The starting design is a 116-residue nanobody that sits with its CDR2 against a strand and a helix of its target, a putative Xre family DNA-binding protein from Dermatophilaceae. No measurements stand behind the structures or binding outcomes described here; all are predictions.

Target sequence: MATFRGVIGSPEELGDAIRQGREIQGWSQRELAARLGVTQKWLWELEQGKPGLLMERLFAALREVDVTLNAEFRDPSYDDPVS

Starting nanobody: QVQLVESGGGLVQPGGRLRLSCAASGFDFSGASMQWYRQSPGTERELVAAILKSGNFADYGDSVKGRFTISRDNAKTTVYLEMNSLKPEDTATYYCSARTKSSQYWGRGTQVTVSS

Backbone model:
């Protein structure tokens, strides 16, 4: 059973975590965007980690106060034994 | 043709360190998750470590957590296993593996032996 873990220290790493989670669900960007009520372009920008002032300041604040964000993903495709 | 070629195995004393490499070709490396498995004679292959395609997210087997680190370099199409504080129980053939959306590929393995 695989449970992937990693630190999210930047907008790029947050966007990557969202992309990985979406792909584990088997969803396209269009499908997730529809679920969220946003455009596919908005989701593409989020997943690429496009910087905005809010996101940059958020991660700067976390670093200054030594708060660590962590992502955790379960991928059930690892449940089967390897022969 | 898919190729996964492991290197860096060998004989080392307990408490020692080794770094395994796996050079990959013939598939979309940056679109695949990568794994290290190991197997001793008479046992099933066990997952040692796995890393998602960006390199930012990983998992480890309980017996190696804190001692081993998986990493990848997508520009060099290579995955690594840094093994520290090696124990005799780590003795096994270590296999590189790649998972794409529909397939899993395997290398031939490299032997790691930890012995006094």
């Amino acid at each position: 059973m695989a449970t992937f873990r990693g630190v999210i220290g930047s907008p790029e790493e947050l966007g990557d975590a969202i992309r990985q989670g979406r792909e584990i669900q088997g969803w396209s960007q269009r499908e997730l965007a529809a679920r969220l009520g946003v455009t596919q372009k908005w989701l593409w920008e989020l997943e690429q980690g496009k910087p905005g002032l809010l996101m940059e300041r958020l991660f700067a604040a976390l670093r200054e106060v030594d708060v660590t964000l962590n992502a955790e993903f379960r991928d059930p495709s690892y449940d089967d034994p390897v022969s | 043709q898919v190729q996964l070629v492991e290197s860096g195995g060998g004989l080392v004393q307990p408490g020692g360190r080794l770094r395994l490499s796996c050079a990959a070709s013939g598939f979309d490396f940056s679109g695949a998750s990568m794994q290290w498995y190991r197997q001793s004679p008479g046992t099933e292959r066990e997952l040692v470590a796995a890393i998602l395609k960006s390199g930012n997210f990983a998992d480890y087997g309980d017996s190696v957590k804190g001692r081993f680190t998986i990493s990848r370099d997508n520009a060099k199409t290579t995955v690594y296993l840094e093994m520290n504080s090696l124990k005799p129980e780590d003795t096994a053939t270590y296999y590189c593996s790649a998972r794409t959306k529909s397939s899993q590929y395997w290398g031939r393995g490299t032997q790691v032996t930890v012995s006094s």

Numbering is sequential along each chain and follows no antibody scheme. Binder A58 pairs backbone to backbone with target R5, while binder F57 lies between the target's strands and the helix carrying D16 and Q20. Binder S33, Q35 and R99 gather around target Y78, and the framework touches target V82. Each round modifies the incumbent, the best design so far.

In round 1, L52->P/S54->G/D59->S renders the modelled binder stickier toward the target and gives a new incumbent. Within CDR2, proline retains leucine's contacts with target F4 and Q20, and glycine gives up a hydrogen bond to target D16. Binder S59 keeps the bond to the target's T3 backbone but forfeits aspartate's salt bridge to R5. These changes are mostly losses and do not explain the gain.

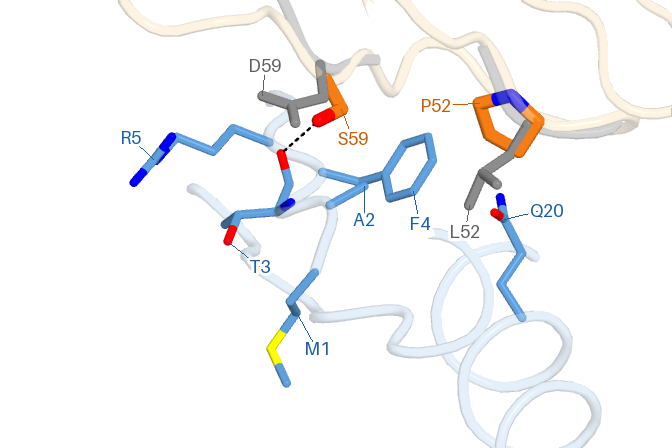
D59->S and L52->P near target T3, F4, R5 and Q20, with old side chains gray, new ones orange and target residues blue. These views use one predicted model apiece and draw its polar contacts as dashes; the discussion ignores those that don't recur across predictions.

Think of S33->T/G54->A/R99->N, in round 2, as a predicted downgrade to binding. Threonine in CDR1 gains a hydrogen bond to target Y78, but binder Q35 loses its own, and alanine only grazes target Q20. In CDR3, the shorter asparagine drops both of arginine's bonds to target S77, a plausible part of the cost.

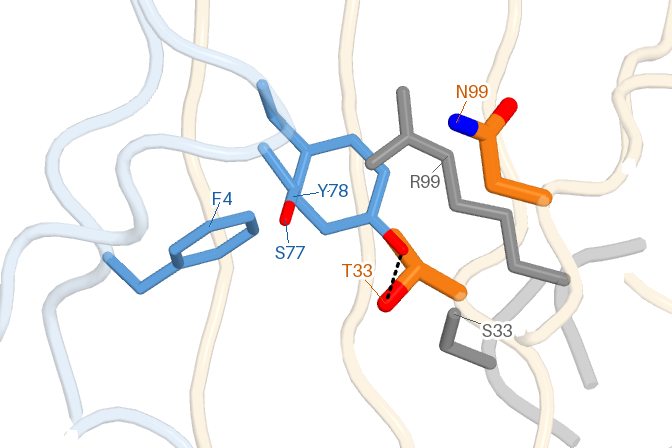
R99->N and S33->T beside target F4, S77 and Y78.

In round 3, the computed effect of K53->R/F57->E on binding is a large reduction, with no reliable placement on the target. Binder K53 had formed a salt bridge with target E23, and F57 had nestled among target F4, I8, A17, A71 and F73. Arginine conserves the charge, so a carboxylate in that greasy pocket is the likelier culprit.

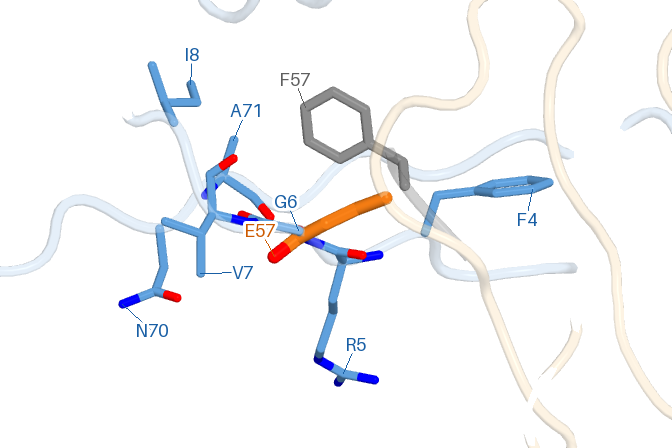
F57->E overlaid on the incumbent's pose, near target F4, I8 and A71.

Round 4 tries F57->V, which leaves the binder far less sticky in the prediction. No dependable pose emerges. Valine is nonpolar but short, suggesting that the pocket between target F4 and F73 demands reach as well as hydrophobicity.

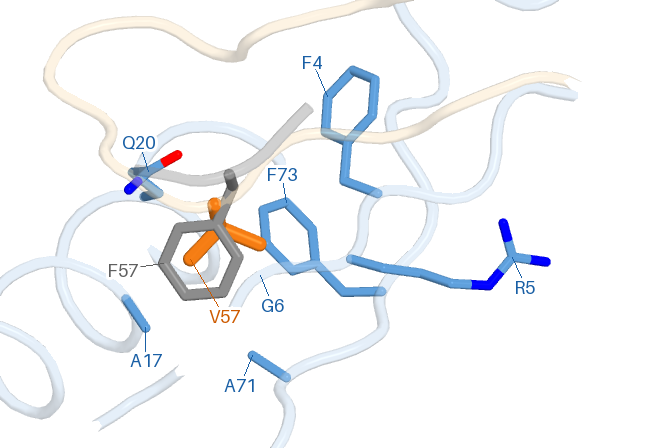
F57->V among target F4, A17, A71 and F73.

Round 5's R99->F counts as a steep downgrade to predicted binding. The complex cannot be modelled with confidence. Phenylalanine could in principle stack on target Y78, but it cannot replace arginine's hydrogen bonds to the side chain and backbone of target S77.

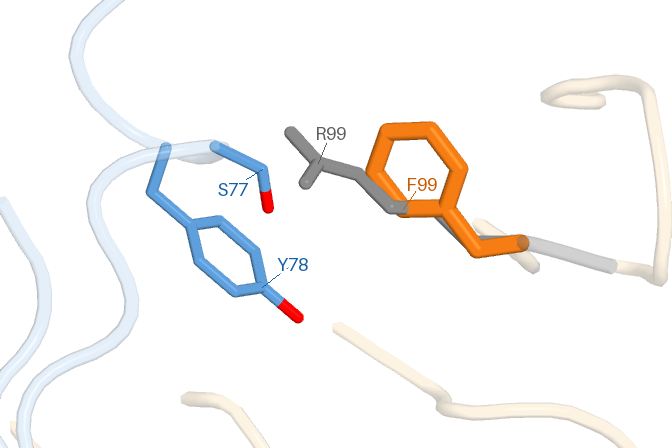
R99->F overlaid on the incumbent's pose, beside target S77 and Y78.

The expected effect of S33->G/G54->D/G55->D in round 6 is much weaker binding. The original residues make little or no contact, yet the variant finds no settled position. Two new carboxylates near target D16 may be repelled, or CDR2 may need glycine's flexibility; the substitutions cannot be judged separately.

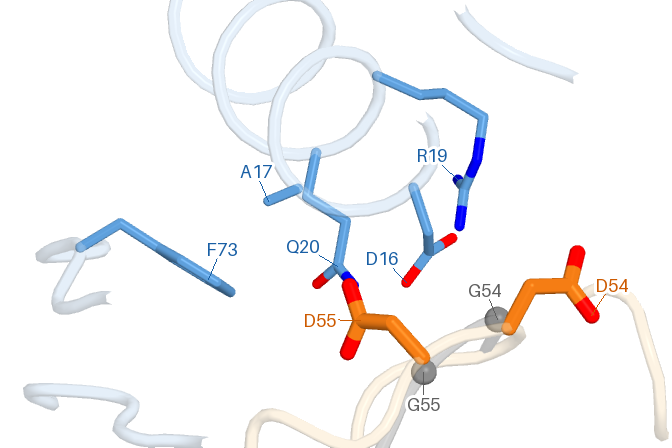
G54->D and G55->D overlaid on the incumbent's pose, near target D16, R19 and Q20.

In round 7, F57->R makes the modelled binder far less sticky. Its placement becomes uncertain. Arginine has the length that valine lacks, but burying its charge against target I8, A71 and F73 is probably too costly.

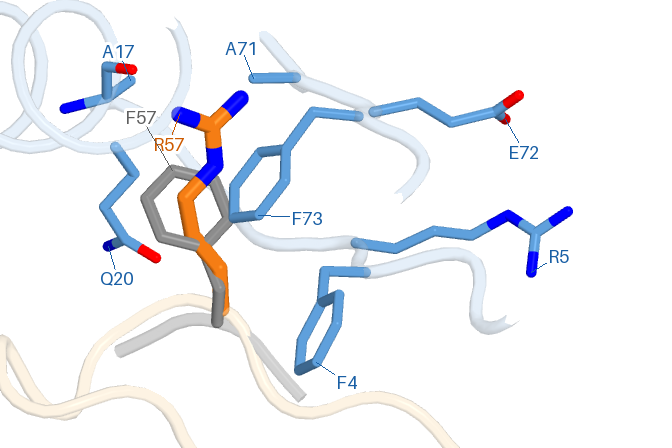
F57->R overlaid on the incumbent's pose, among target F4, A17, A71 and F73.

Think of round 8's G55->S as neutral for predicted binding; the incumbent stays. Where glycine had no lasting contact, this CDR2 serine hydrogen-bonds to target D16, and backbone hydrogen bonds appear between binder K53 and target R19 and Q20. Such bonds may do little more than replace those made with water.

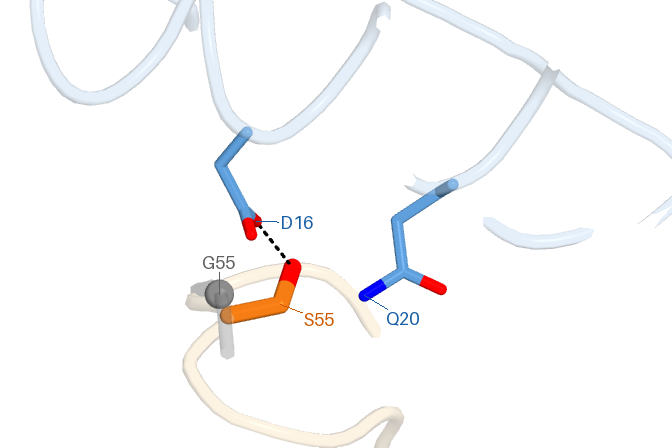
G55->S beside target D16 and Q20.

In round 9, the computed effect of F57->R/R99->F is a large drop in binding, without a trustworthy pose. Each substitution has already fared badly alone, and together they presumably disturb both the target's nonpolar pocket and the bonds to its S77.

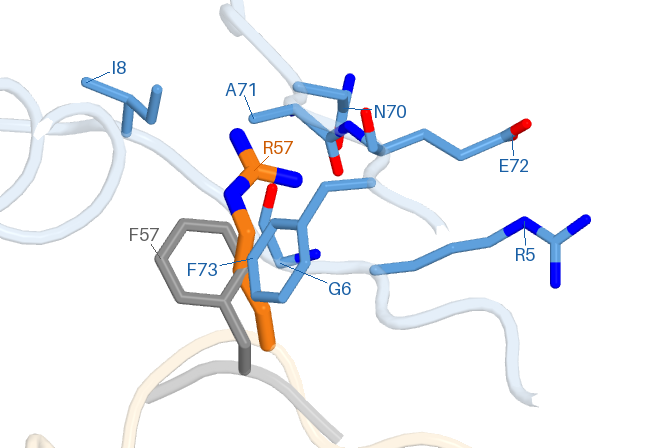
F57->R overlaid on the incumbent's pose, near target G6, I8, A71 and F73.

Round 10 brings P52->D/F57->W, which renders the binder stickier in the model and is carried forward. Aspartate trades proline's packing for a salt bridge with target R19, despite the like charge of target D16 nearby. Tryptophan occupies phenylalanine's pocket, extends to E13, D16 and Q20 on the target helix, and hydrogen-bonds to D16, as binder N56 now does again. Either substitution, or both, could account for the gain.

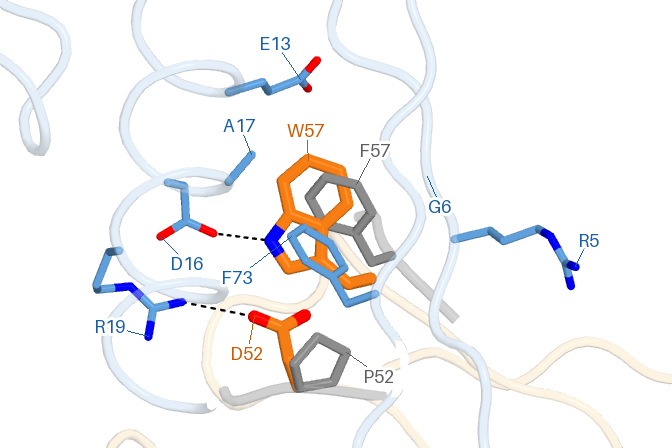
F57->W and P52->D near target E13, D16, R19 and F73.

Round 11's S59->D amounts to a severe downgrade in predicted binding. Serine had bonded to the target's T3 backbone and touched F4; the variant has no convincing pose. Aspartate made both contacts in the starting design, so its cost may depend on the surrounding CDR2, which now carries another acid at 52.

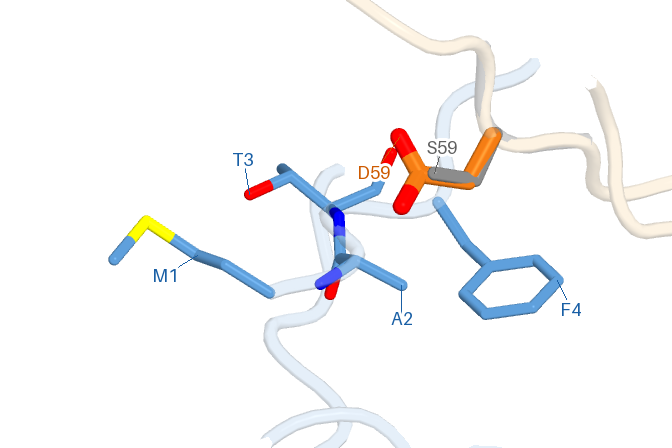
S59->D overlaid on the incumbent's pose, beside target A2, T3 and F4.

The predicted effect of D52->N/W57->L in round 12 is about neutral, and the incumbent stands. Asparagine loses the salt bridge to target R19, and leucine covers a smaller patch comprising target F4, R5, G6 and F73. New contacts may compensate: binder K53 switches its salt bridge from target E23 to D16, and binder N56 moves to the target's V7 backbone. In this company, position 57 need not be aromatic.

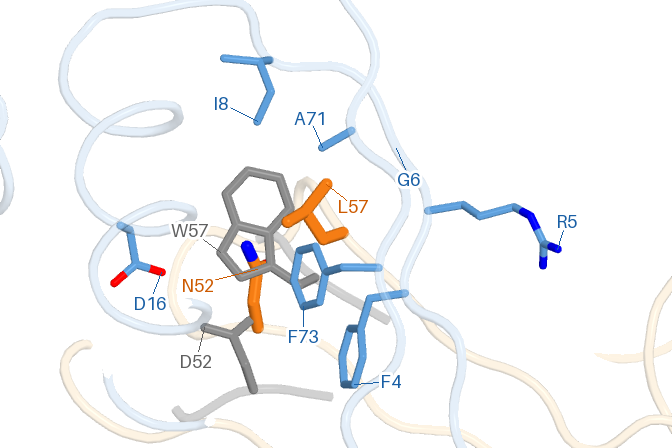
W57->L and D52->N near target F4, G6, D16 and F73.

In round 13, K53->H leaves the modelled binder less sticky. Histidine hydrogen-bonds to target R19, but lysine's salt bridge to target E23 disappears, as does the one from binder D52 to R19. A shorter, mostly neutral side chain seems a poor exchange for those charge pairs.

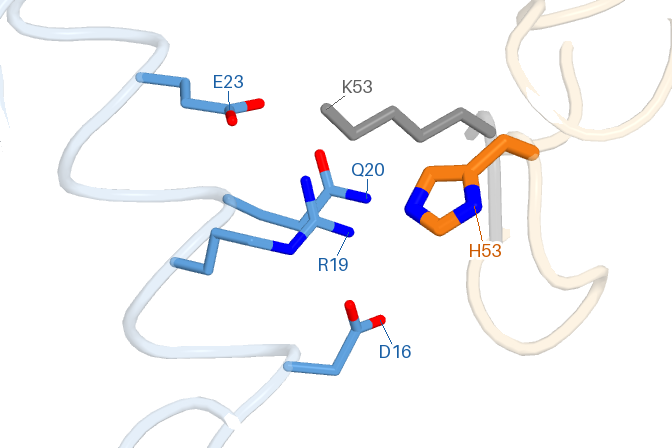
K53->H beside target D16, R19, Q20 and E23.

Think of G54->S, in round 14, as a predicted upgrade to binding, and it joins the incumbent. Glycine made no consistent contact, whereas the restored serine hydrogen-bonds to target D16, and binder W57 additionally reaches target V7. The hydroxyl may steady CDR2 against the helix. Its removal in round 1 may thus have been incidental to that gain, or its value may depend on its neighbours.

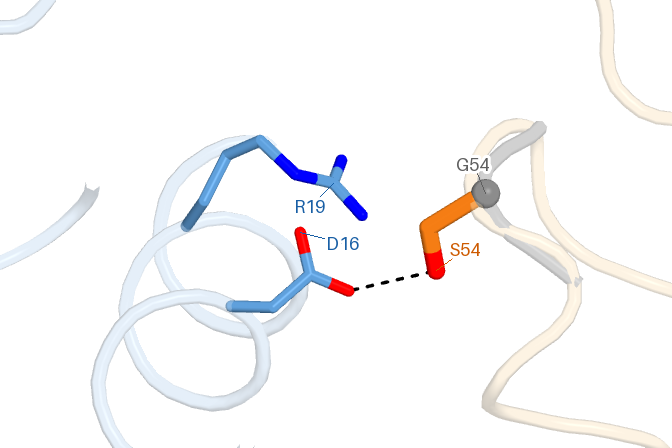
G54->S beside target D16 and R19.

In round 15, the computed effect of A50->S/S54->A is a sharp reduction in binding, with no reliable pose. One CDR2 substitution puts a hydroxyl where alanine rested against the rings of target F4 and Y78, and the other removes the hydroxyl that bonded to target D16. Both mismatches could contribute.

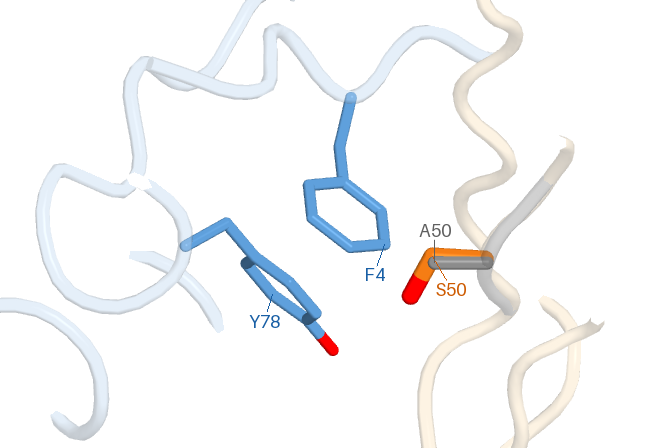
A50->S overlaid on the incumbent's pose, beside target F4 and Y78.

Round 16 tries Q35->M, which makes the binder far less sticky in the prediction. The CDR1 glutamine both touched and hydrogen-bonded to target Y78, while methionine holds no steady contact. Binder D52 and K53 also lose their hold on target R19, suggesting that the amide helps seat the whole interface.

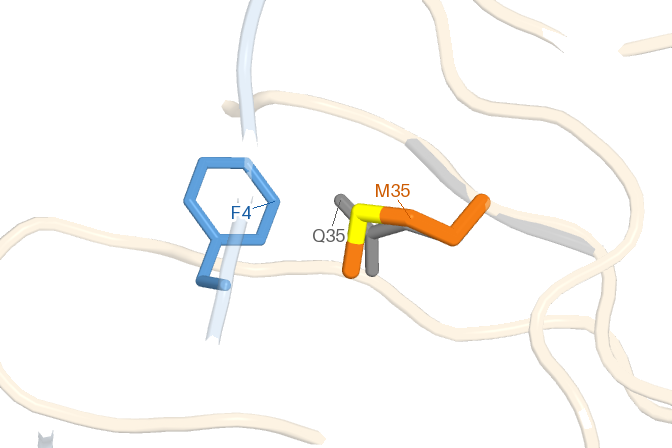
Q35->M near target F4, with the earlier binder overlaid on the variant's pose.

Round 17's I51->T/R99->L reads as a major downgrade to expected binding. No pose can be assigned with confidence. Isoleucine in CDR2 only brushed target F4, though it may support the fold, and leucine cannot reproduce arginine's bonds to target S77.

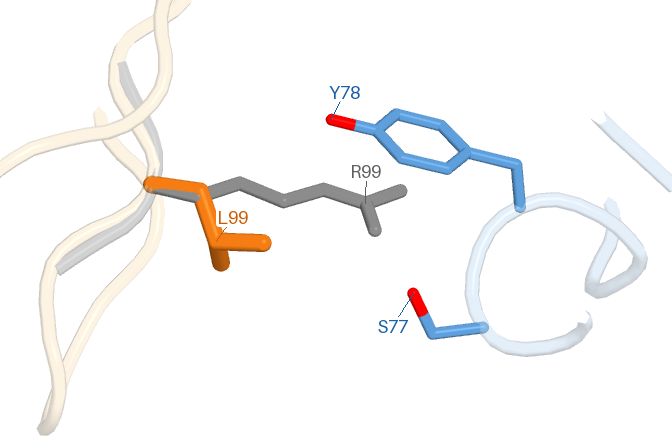
R99->L overlaid on the incumbent's pose, beside target S77 and Y78.

The predicted effect of W57->F/A58->F/R99->K in round 18 is a reduction in binding. The smaller ring at 57 loses target V7, I8 and A71, among other contacts, and the hydrogen bond to target D16. Position 58 keeps its backbone pairing with target R5, while lysine bonds to the backbone of target S77 but misses its side chain. No single substitution can be blamed.

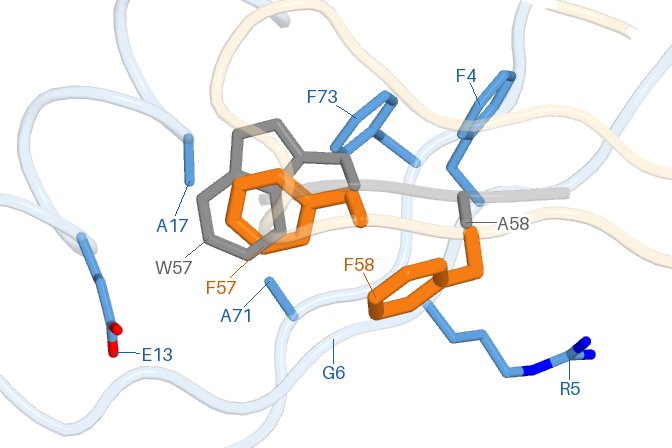
W57->F and A58->F near target F4, R5, A17 and F73.

The best design overall is the incumbent from round 14. It differs from the start by L52->D/F57->W/D59->S and is predicted to bind far better, with a confidently modelled interface.

Final nanobody: QVQLVESGGGLVQPGGRLRLSCAASGFDFSGASMQWYRQSPGTERELVAAIDKSGNWASYGDSVKGRFTISRDNAKTTVYLEMNSLKPEDTATYYCSARTKSSQYWGRGTQVTVSS

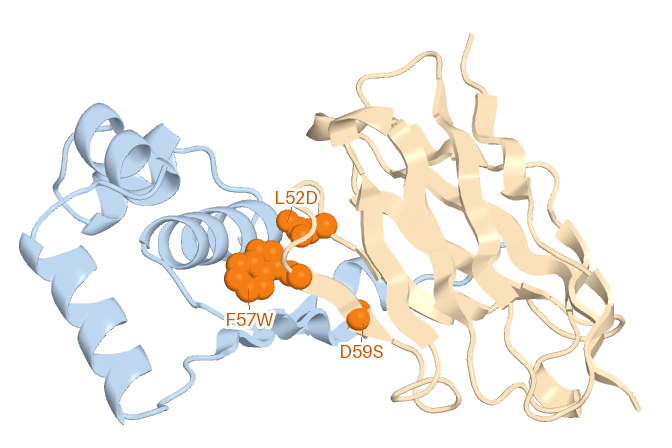
The whole final complex, target pale blue and binder pale orange, with side chains that differ from the start as orange spheres.

Against this target, the predictions favor a bulky hydrophobic residue at binder position 57, in the pocket lined by target F4, I8, A17, A71 and F73. Tryptophan paired with D52 serves well, and leucine paired with N52 does comparably. Facing the target's charged helix, they favor binder K53 for E23 and a serine at 54 for D16. Along the target strand, they favor backbone pairing at binder 58 and a small, neutral serine at 59. Around target S77 and Y78, they favor the hydrogen-bonding side chains of binder Q35 and R99, with a small nonpolar A50 alongside. The changes to avoid are charge or a short side chain at 57, aspartate at 59, histidine at 53, nonpolar replacements at 35 and 99 and, less certainly, acids at 54 and 55.